Researcher: The target is a DUF4303 domain-containing protein from Acinetobacter.

Target sequence: MDSWHKFHLNQLASLIADEFVILYKKYTTHGDHLYAAALITDDDALTTYMMISTEKSKLQEHKGIEWEPNAWVQGLGDDNDTIGIRAFTPLMMKHFEEDIVPLFQQGFDYNIELNKNIKLFEEAMVKAKRDLITKLGDQINDIVFFVSIFGEPEIAINSAKLINNDSQNLRTFLQKNN

Starting minibinder: GLSEEVLAVLRKHEARSVFTEEEVEEIVDNADTYLEAIQLAKDELKSLNIQGRSYNDSLAAARRIFYQYFKEKAAQ

In silico complex, binder last:
Amino acid sequence: MDSWHKFHLNQLASLIADEFVILYKKYTTHGDHLYAAALITDDDALTTYMMISTEKSKLQEHKGIEWEPNAWVQGLGDDNDTIGIRAFTPLMMKHFEEDIVPLFQQGFDYNIELNKNIKLFEEAMVKAKRDLITKLGDQINDIVFFVSIFGEPEIAINSAKLINNDSQNLRTFLQKNN
Amino acid sequence: GLSEEVLAVLRKHEARSVFTEEEVEEIVDNADTYLEAIQLAKDELKSLNIQGRSYNDSLAAARRIFYQYFKEKAAQ
Repeated sequence: MDSWHKFHLNQLASLIADEFVILYKKYTTHGDHLYAAALITDDDALTTYMMISTEKSKLQEHKGIEWEPNAWVQGLGDDNDTIGIRAFTPLMMKHFEEDIVPLFQQGFDYNIELNKNIKLFEEAMVKAKRDLITKLGDQINDIVFFVSIFGEPEIAINSAKLINNDSQNLRTFLQKNN
Repeated sequence: GLSEEVLAVLRKHEARSVFTEEEVEEIVDNADTYLEAIQLAKDELKSLNIQGRSYNDSLAAARRIFYQYFKEKAAQ
């Protein structure tokens, strides 16, 4: 249980970092800048995909939804299941179905696994952001990384505090999510 | 039919899930286990060409609904 999440932490962090690099290169051309990157998951924390937001999109397609990643449109797209962090979803699903579901007959609390999955995503985002700062430079520090589940603002707030060092964008995020 | 507890879970996800009460009832009538119900739900989503966030949200709703249903069935 703990060994499964610990074993897969580095793999997920690497996938996050690789997908971020692709998006960062795609969206920082022509004078634009990222201010946020979110790992978005479902209510069971079993799926994984990334969306980002930029300063230009904040004024256009993301106006009024500057911190609502479930409504964002900047990402790799749904048809990229074999690259990036979407490729991690089958591993999550296999573990859930083979290792966790059999525990339901023993009275296993469903929320225990949910919380472990969220912790995995948070820790992987921490590691990925630190690796990205090393690889791409200190300007990455000002980009708010967070984990998002629709309708769960406390998860986004708590993950952002864990993942990010202090920055103006983090302070703005925290003010908007109060 | 479906219990009020199962219906409450279904209604919580109603806005984001493509599964109706009728579809849930048909699935659980044709499944002996949680995993069988999940597979039927996956097959239905694929047959309807549901993809992306709608697939993920619908399957997450199915997991919660079927967990409640089969937990109740096991207690009987």

Modeller: Every structure and binding outcome here is computed, not measured.

Researcher: Is the binder mutation Arg53Asp stronger, weaker or no different?

Modeller: Much weaker, by prediction. Arg53, in binder helix 4, rests against the target's Tyr49 and Asn70 and hydrogen-bonds to both. Aspartate is shorter and oppositely charged, so it probably cannot replace those contacts, though the variant has no reliable pose to inspect.

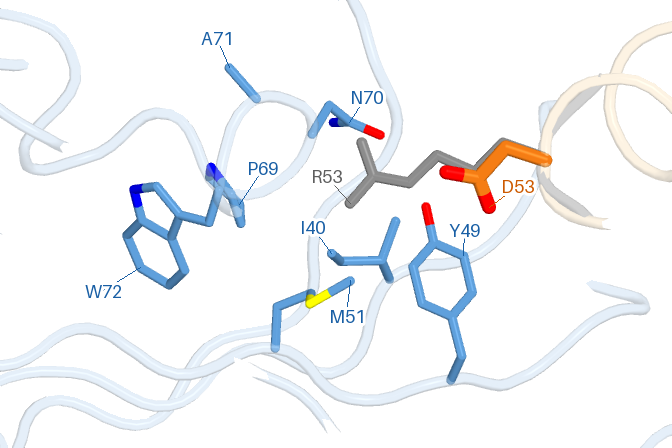
Arg53Asp overlaid on the earlier pose, with the old side chain gray, the new one orange, and target residues including Tyr49 and Asn70 blue. Each close-up shows one of several predicted models, with close polar atoms joined by dashes; the discussion ignores those that don't recur across predictions.

Researcher: Would Arg53Asn/Arg64Met outcompete the baseline, still our starting design?

Modeller: No, it is predicted to lose. Arg64, also in helix 4, forms a salt bridge with target Asp44, hydrogen-bonds to the Asp43 backbone and touches Tyr110. Methionine cannot make that salt bridge, and asparagine shortens position 53. The pose is uncertain, and either mutation could be responsible.

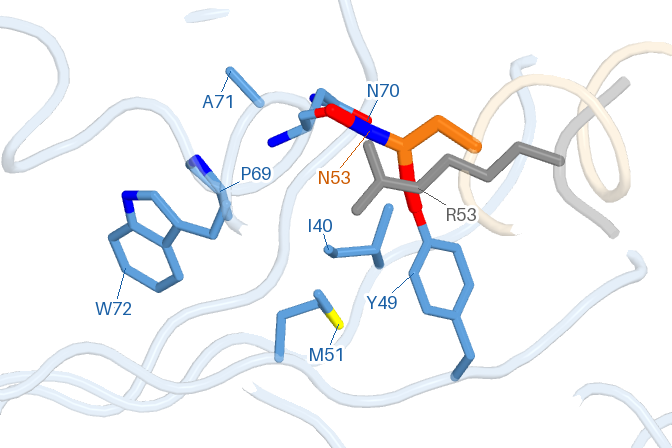
Arg53Asn near target Ile40, Tyr49 and Asn70.

Researcher: What does Arg53Tyr/Arg64Met do to the interaction?

Modeller: It loosens the modelled interaction. Tyrosine keeps bulk at 53, but both positive charges are again gone, and no dependable pose emerges. Because Arg64Met comes along, tyrosine cannot be judged alone.

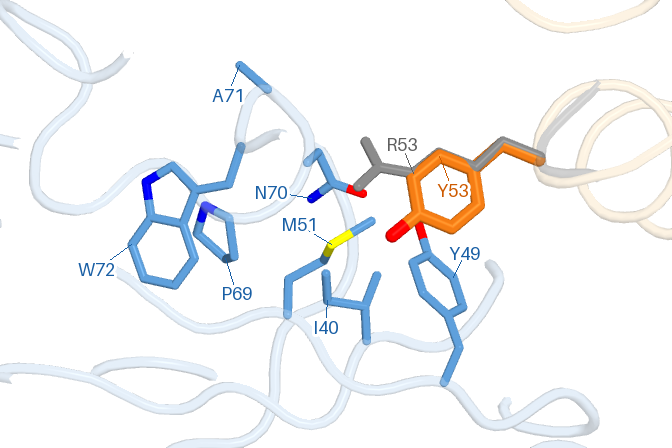
Arg53Tyr overlaid on the earlier pose, beside target Tyr49 and Asn70.

Researcher: Where does Arg63Pro fall: stronger, weaker or unchanged?

Modeller: Weaker, in the prediction. Arg63 in helix 4 pairs with target Asp42 and Asp44 and lies against Leu46, Met93 and Phe96. Proline lacks that charge and reach and tends to disrupt helices, which may explain why the variant cannot be placed with confidence.

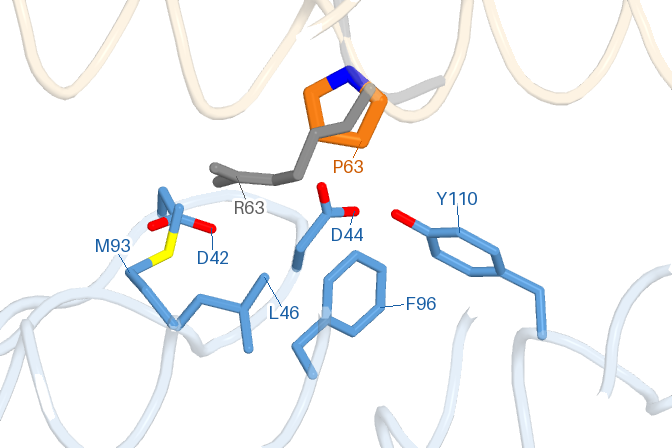
Arg63Pro overlaid on the earlier pose, among target Asp42, Asp44, Leu46, Met93 and Phe96.

Researcher: Would Arg53Asp/Arg63Tyr beat the baseline for the target?

Modeller: No, it is expected to lose. It replaces the arginine facing target Tyr49 and the one paired with target Asp42 and Asp44. Arg53Asp already hurts alone, so without a trustworthy pose this says little about the tyrosine.

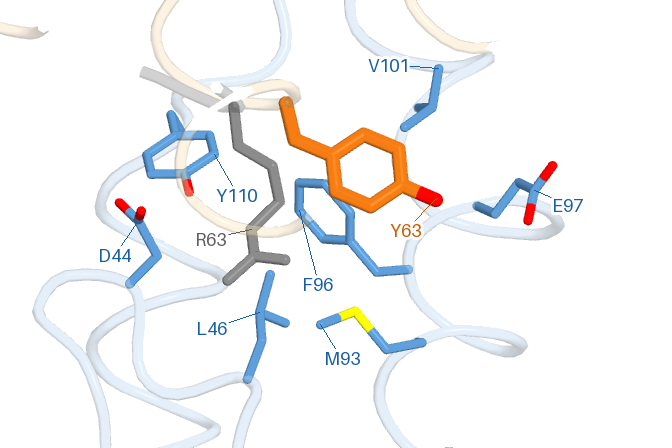
Arg63Tyr among target Leu46, Met93, Phe96 and Glu97.

Researcher: How does Asn56Asp affect the interaction?

Modeller: It greatly tightens the predicted interaction and becomes the baseline. Both residues sit in helix 4 against target Thr47, and binder Tyr67 gains a contact with target Phe108. The local contacts do not explain so large a gain. Since the shape hardly changes, the added negative charge is a plausible cause.

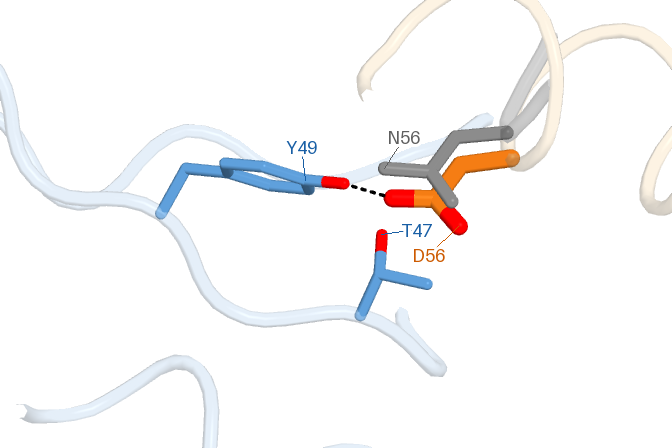
Asn56Asp beside target Thr47 and Tyr49.

Researcher: Is Tyr34Ser/Arg53Pro a stronger binder, a weaker one or the same?

Modeller: Computed to be much weaker. In the baseline, Tyr34 in helix 3 covers target Val101 and Phe104, while Arg53 leans on target Tyr49. Serine gives up the ring, and proline may distort helix 4. The binding mode is unresolved, and the two effects cannot be separated.

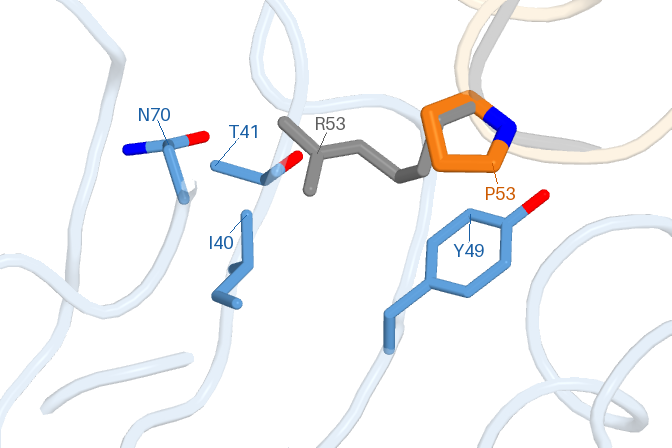
Arg53Pro overlaid on the earlier pose, near target Tyr49 and Asn70.

Researcher: Would Ser54Ala outcompete the baseline?

Modeller: Plausibly not; the predictions look evenly matched. Neither residue at this helix 4 position keeps a lasting contact with the target, so the hydroxyl seems dispensable. The baseline retains serine.

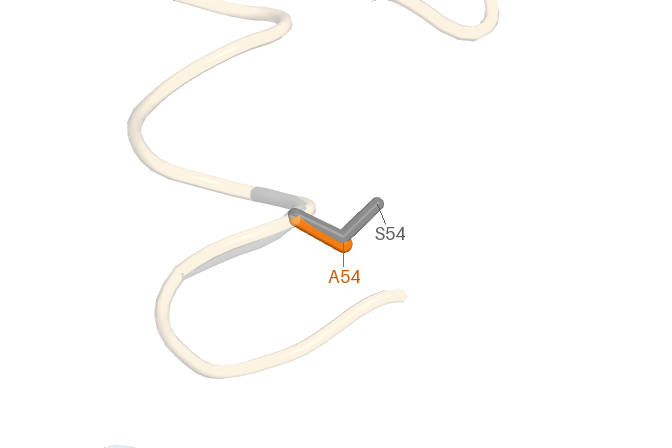
Ser54Ala, with no target residue near enough to draw.

Researcher: What happens to the interaction with Arg16Pro/Leu35Tyr?

Modeller: It is predicted to loosen sharply. Arg16, in a binder loop, pairs with target Asp43 and touches Phe150. Leu35, in helix 3, fits against target Glu97 and Val101. Proline removes the charge and tyrosine may crowd its neighbours, but with both changed and no credible pose, neither can be singled out.

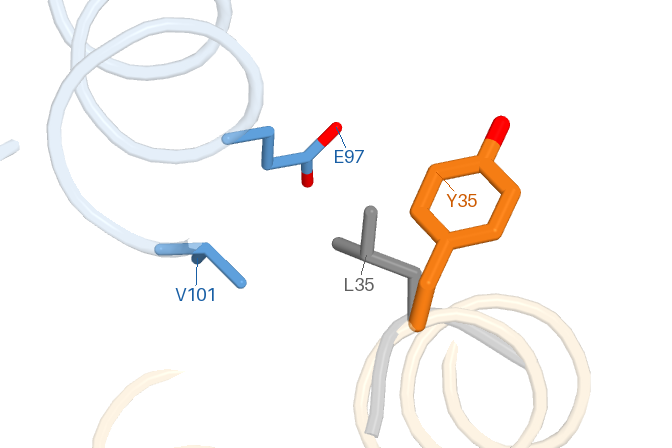
Leu35Tyr overlaid on the earlier pose, beside target Glu97 and Val101.

Researcher: Sort Asp56Glu: stronger, weaker or no change?

Modeller: Much weaker, as modelled. Glutamate still touches target Thr47 and even forms a salt bridge with Arg86. Elsewhere, binder Leu35 loses target Glu97, and binder Tyr67 trades its Phe108 contact for a hydrogen bond to the target's Tyr110 backbone. The extra length may shift the binder, so charge alone seems insufficient.

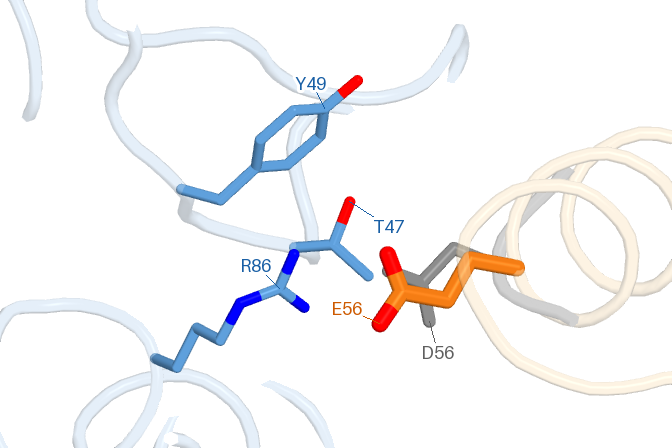
Asp56Glu with target Thr47, Tyr49 and Arg86.

Researcher: Would Tyr67Ile win against the baseline?

Modeller: No, it is predicted to lose by a wide margin. Tyr67 in helix 4 nestles among target Phe104, Phe108 and Tyr110, hydrogen-bonding to the Phe108 backbone. The variant finds no convincing placement. Isoleucine is hydrophobic but lacks the flat ring and hydroxyl that probably suit this aromatic cluster.

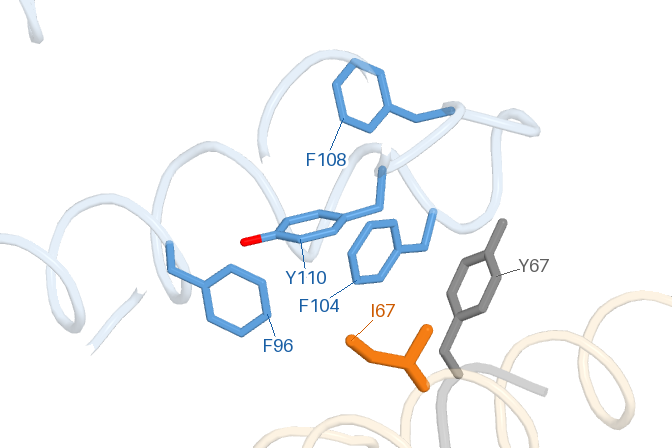
Tyr67Ile among target Phe104, Phe108 and Tyr110.

Researcher: What does Ala60Ser do to the interaction?

Modeller: It tightens the computed interaction and joins Asn56Asp in the baseline. Alanine, in helix 4, simply touches target Asp42. Serine keeps that contact and adds a hydrogen bond, probably helping by giving the aspartate a polar partner with little extra bulk.

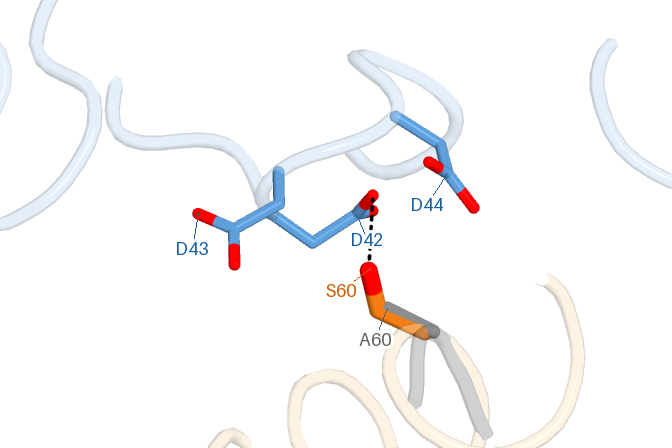
Ala60Ser beside target Asp42, Asp43 and Asp44.

Researcher: Does Asp56Ile count as stronger, weaker or unchanged?

Modeller: Far weaker, by prediction. In this baseline, Asp56 touches target Thr47 and forms a salt bridge with Arg86. Isoleucine keeps only the Thr47 contact, while binder Arg53 loses its packing against target Tyr49 and a backbone hydrogen bond to Asp78. Taken with asparagine and glutamate, this suggests position 56 needs to be both short and acidic.

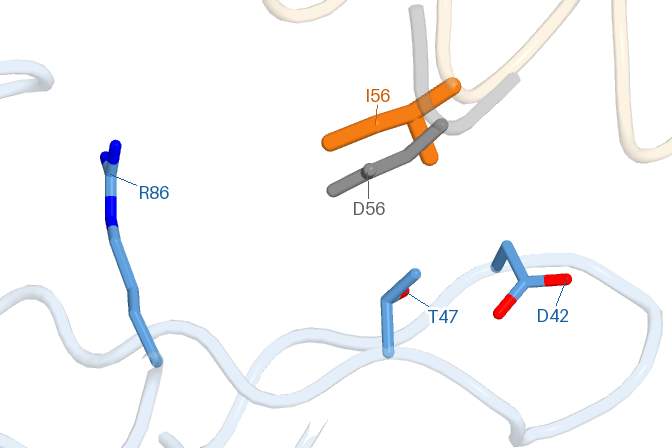
Asp56Ile with target Asp42, Thr47 and Arg86.

Researcher: Would Ser54Ala/Arg63Tyr outcompete the baseline?

Modeller: Yes, it is predicted to, and both mutations carry forward. Tyr63 gives up the salt bridges to target Asp42 and Asp44 but stays against Leu46, Met93 and Phe96. It adds hydrogen bonds to target Glu97 and the Met93 backbone, and its own backbone bonds to Tyr110. A ring with a polar tip plausibly suits this largely hydrophobic patch.

Elsewhere, binder Gly52, Asp56 and Ser60 gain contacts with target Arg86, Thr89 and Leu46, respectively. Binder His13 and Arg64 lose hydrogen bonds to target Asp43, and Ser60 keeps only its hydrogen bond to target Asp42. Position 54 still makes no stable contact, and Ser54Ala alone looks neutral on an earlier baseline, so tyrosine is the likely contributor. Its loss alongside Arg53Asp probably reflects that partner.

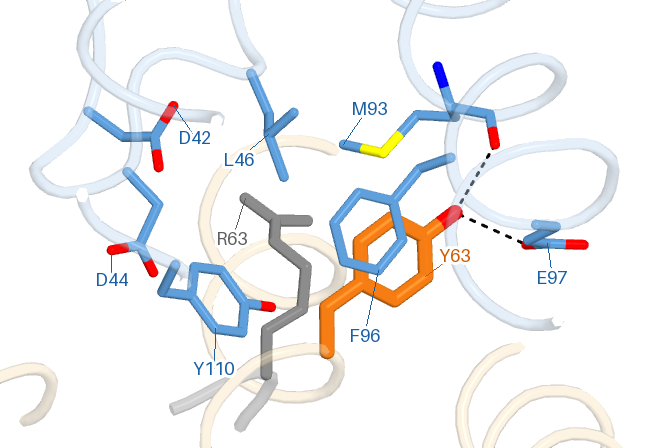
Arg63Tyr with target Leu46, Met93, Phe96, Glu97 and Tyr110.

Researcher: How does the interaction respond to Tyr67Glu?

Modeller: It loosens greatly in the prediction. Glutamate still touches target Phe104 but loses Phe108 and Tyr110. Binder Tyr34, Arg53 and Ser60 also shed contacts, although binder Lys12 gains a salt bridge with target Asp43. As with isoleucine, losing the ring probably matters, and a charge is poorly suited to this nonpolar patch.

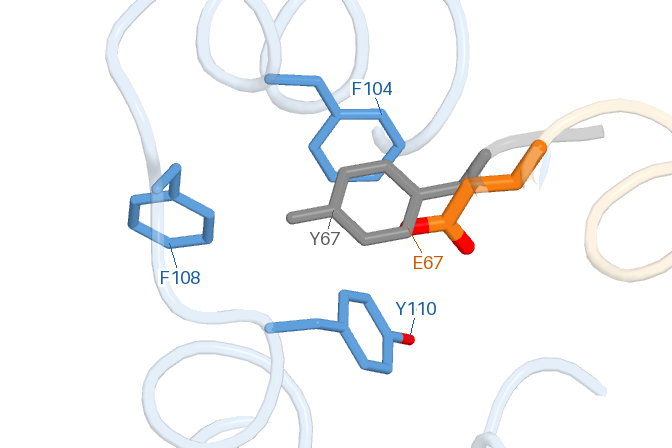
Tyr67Glu beside target Phe104, Phe108 and Tyr110.

Researcher: Which design is best overall?

Modeller: Ser54Ala/Asn56Asp/Ala60Ser/Arg63Tyr, predicted to bind far better than the start, with a confidently modelled interface.

Its sequence: GLSEEVLAVLRKHEARSVFTEEEVEEIVDNADTYLEAIQLAKDELKSLNIQGRAYDDSLSAAYRIFYQYFKEKAAQ

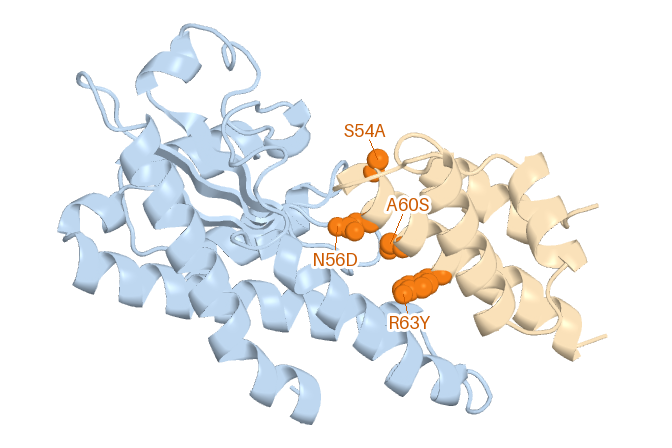
The whole final complex, with the target pale blue, the binder pale orange, and side chains that differ from the start as orange spheres.

Researcher: What does this target want from a binder?

Modeller: The predictions favor an interface carried by helix 4. Binder Asp56 offers a short acid near target Thr47 and Arg86, and Ser60 a small hydrogen-bond donor for target Asp42. Tyrosine suits position 63, against target Leu46, Met93, Phe96 and Glu97, and position 67, within the target's aromatic cluster. Arginine is preferred at 53, facing target Tyr49 and Asn70, while 54 accepts serine or alanine.

They also favor keeping binder Arg16 and Arg64 at the target's acidic loop, and Tyr34 and Leu35 against target Val101, though that evidence comes only from paired mutations. They disfavor aspartate at 53, a longer or uncharged residue at 56, losing the ring at 67, and proline at the contact positions tried.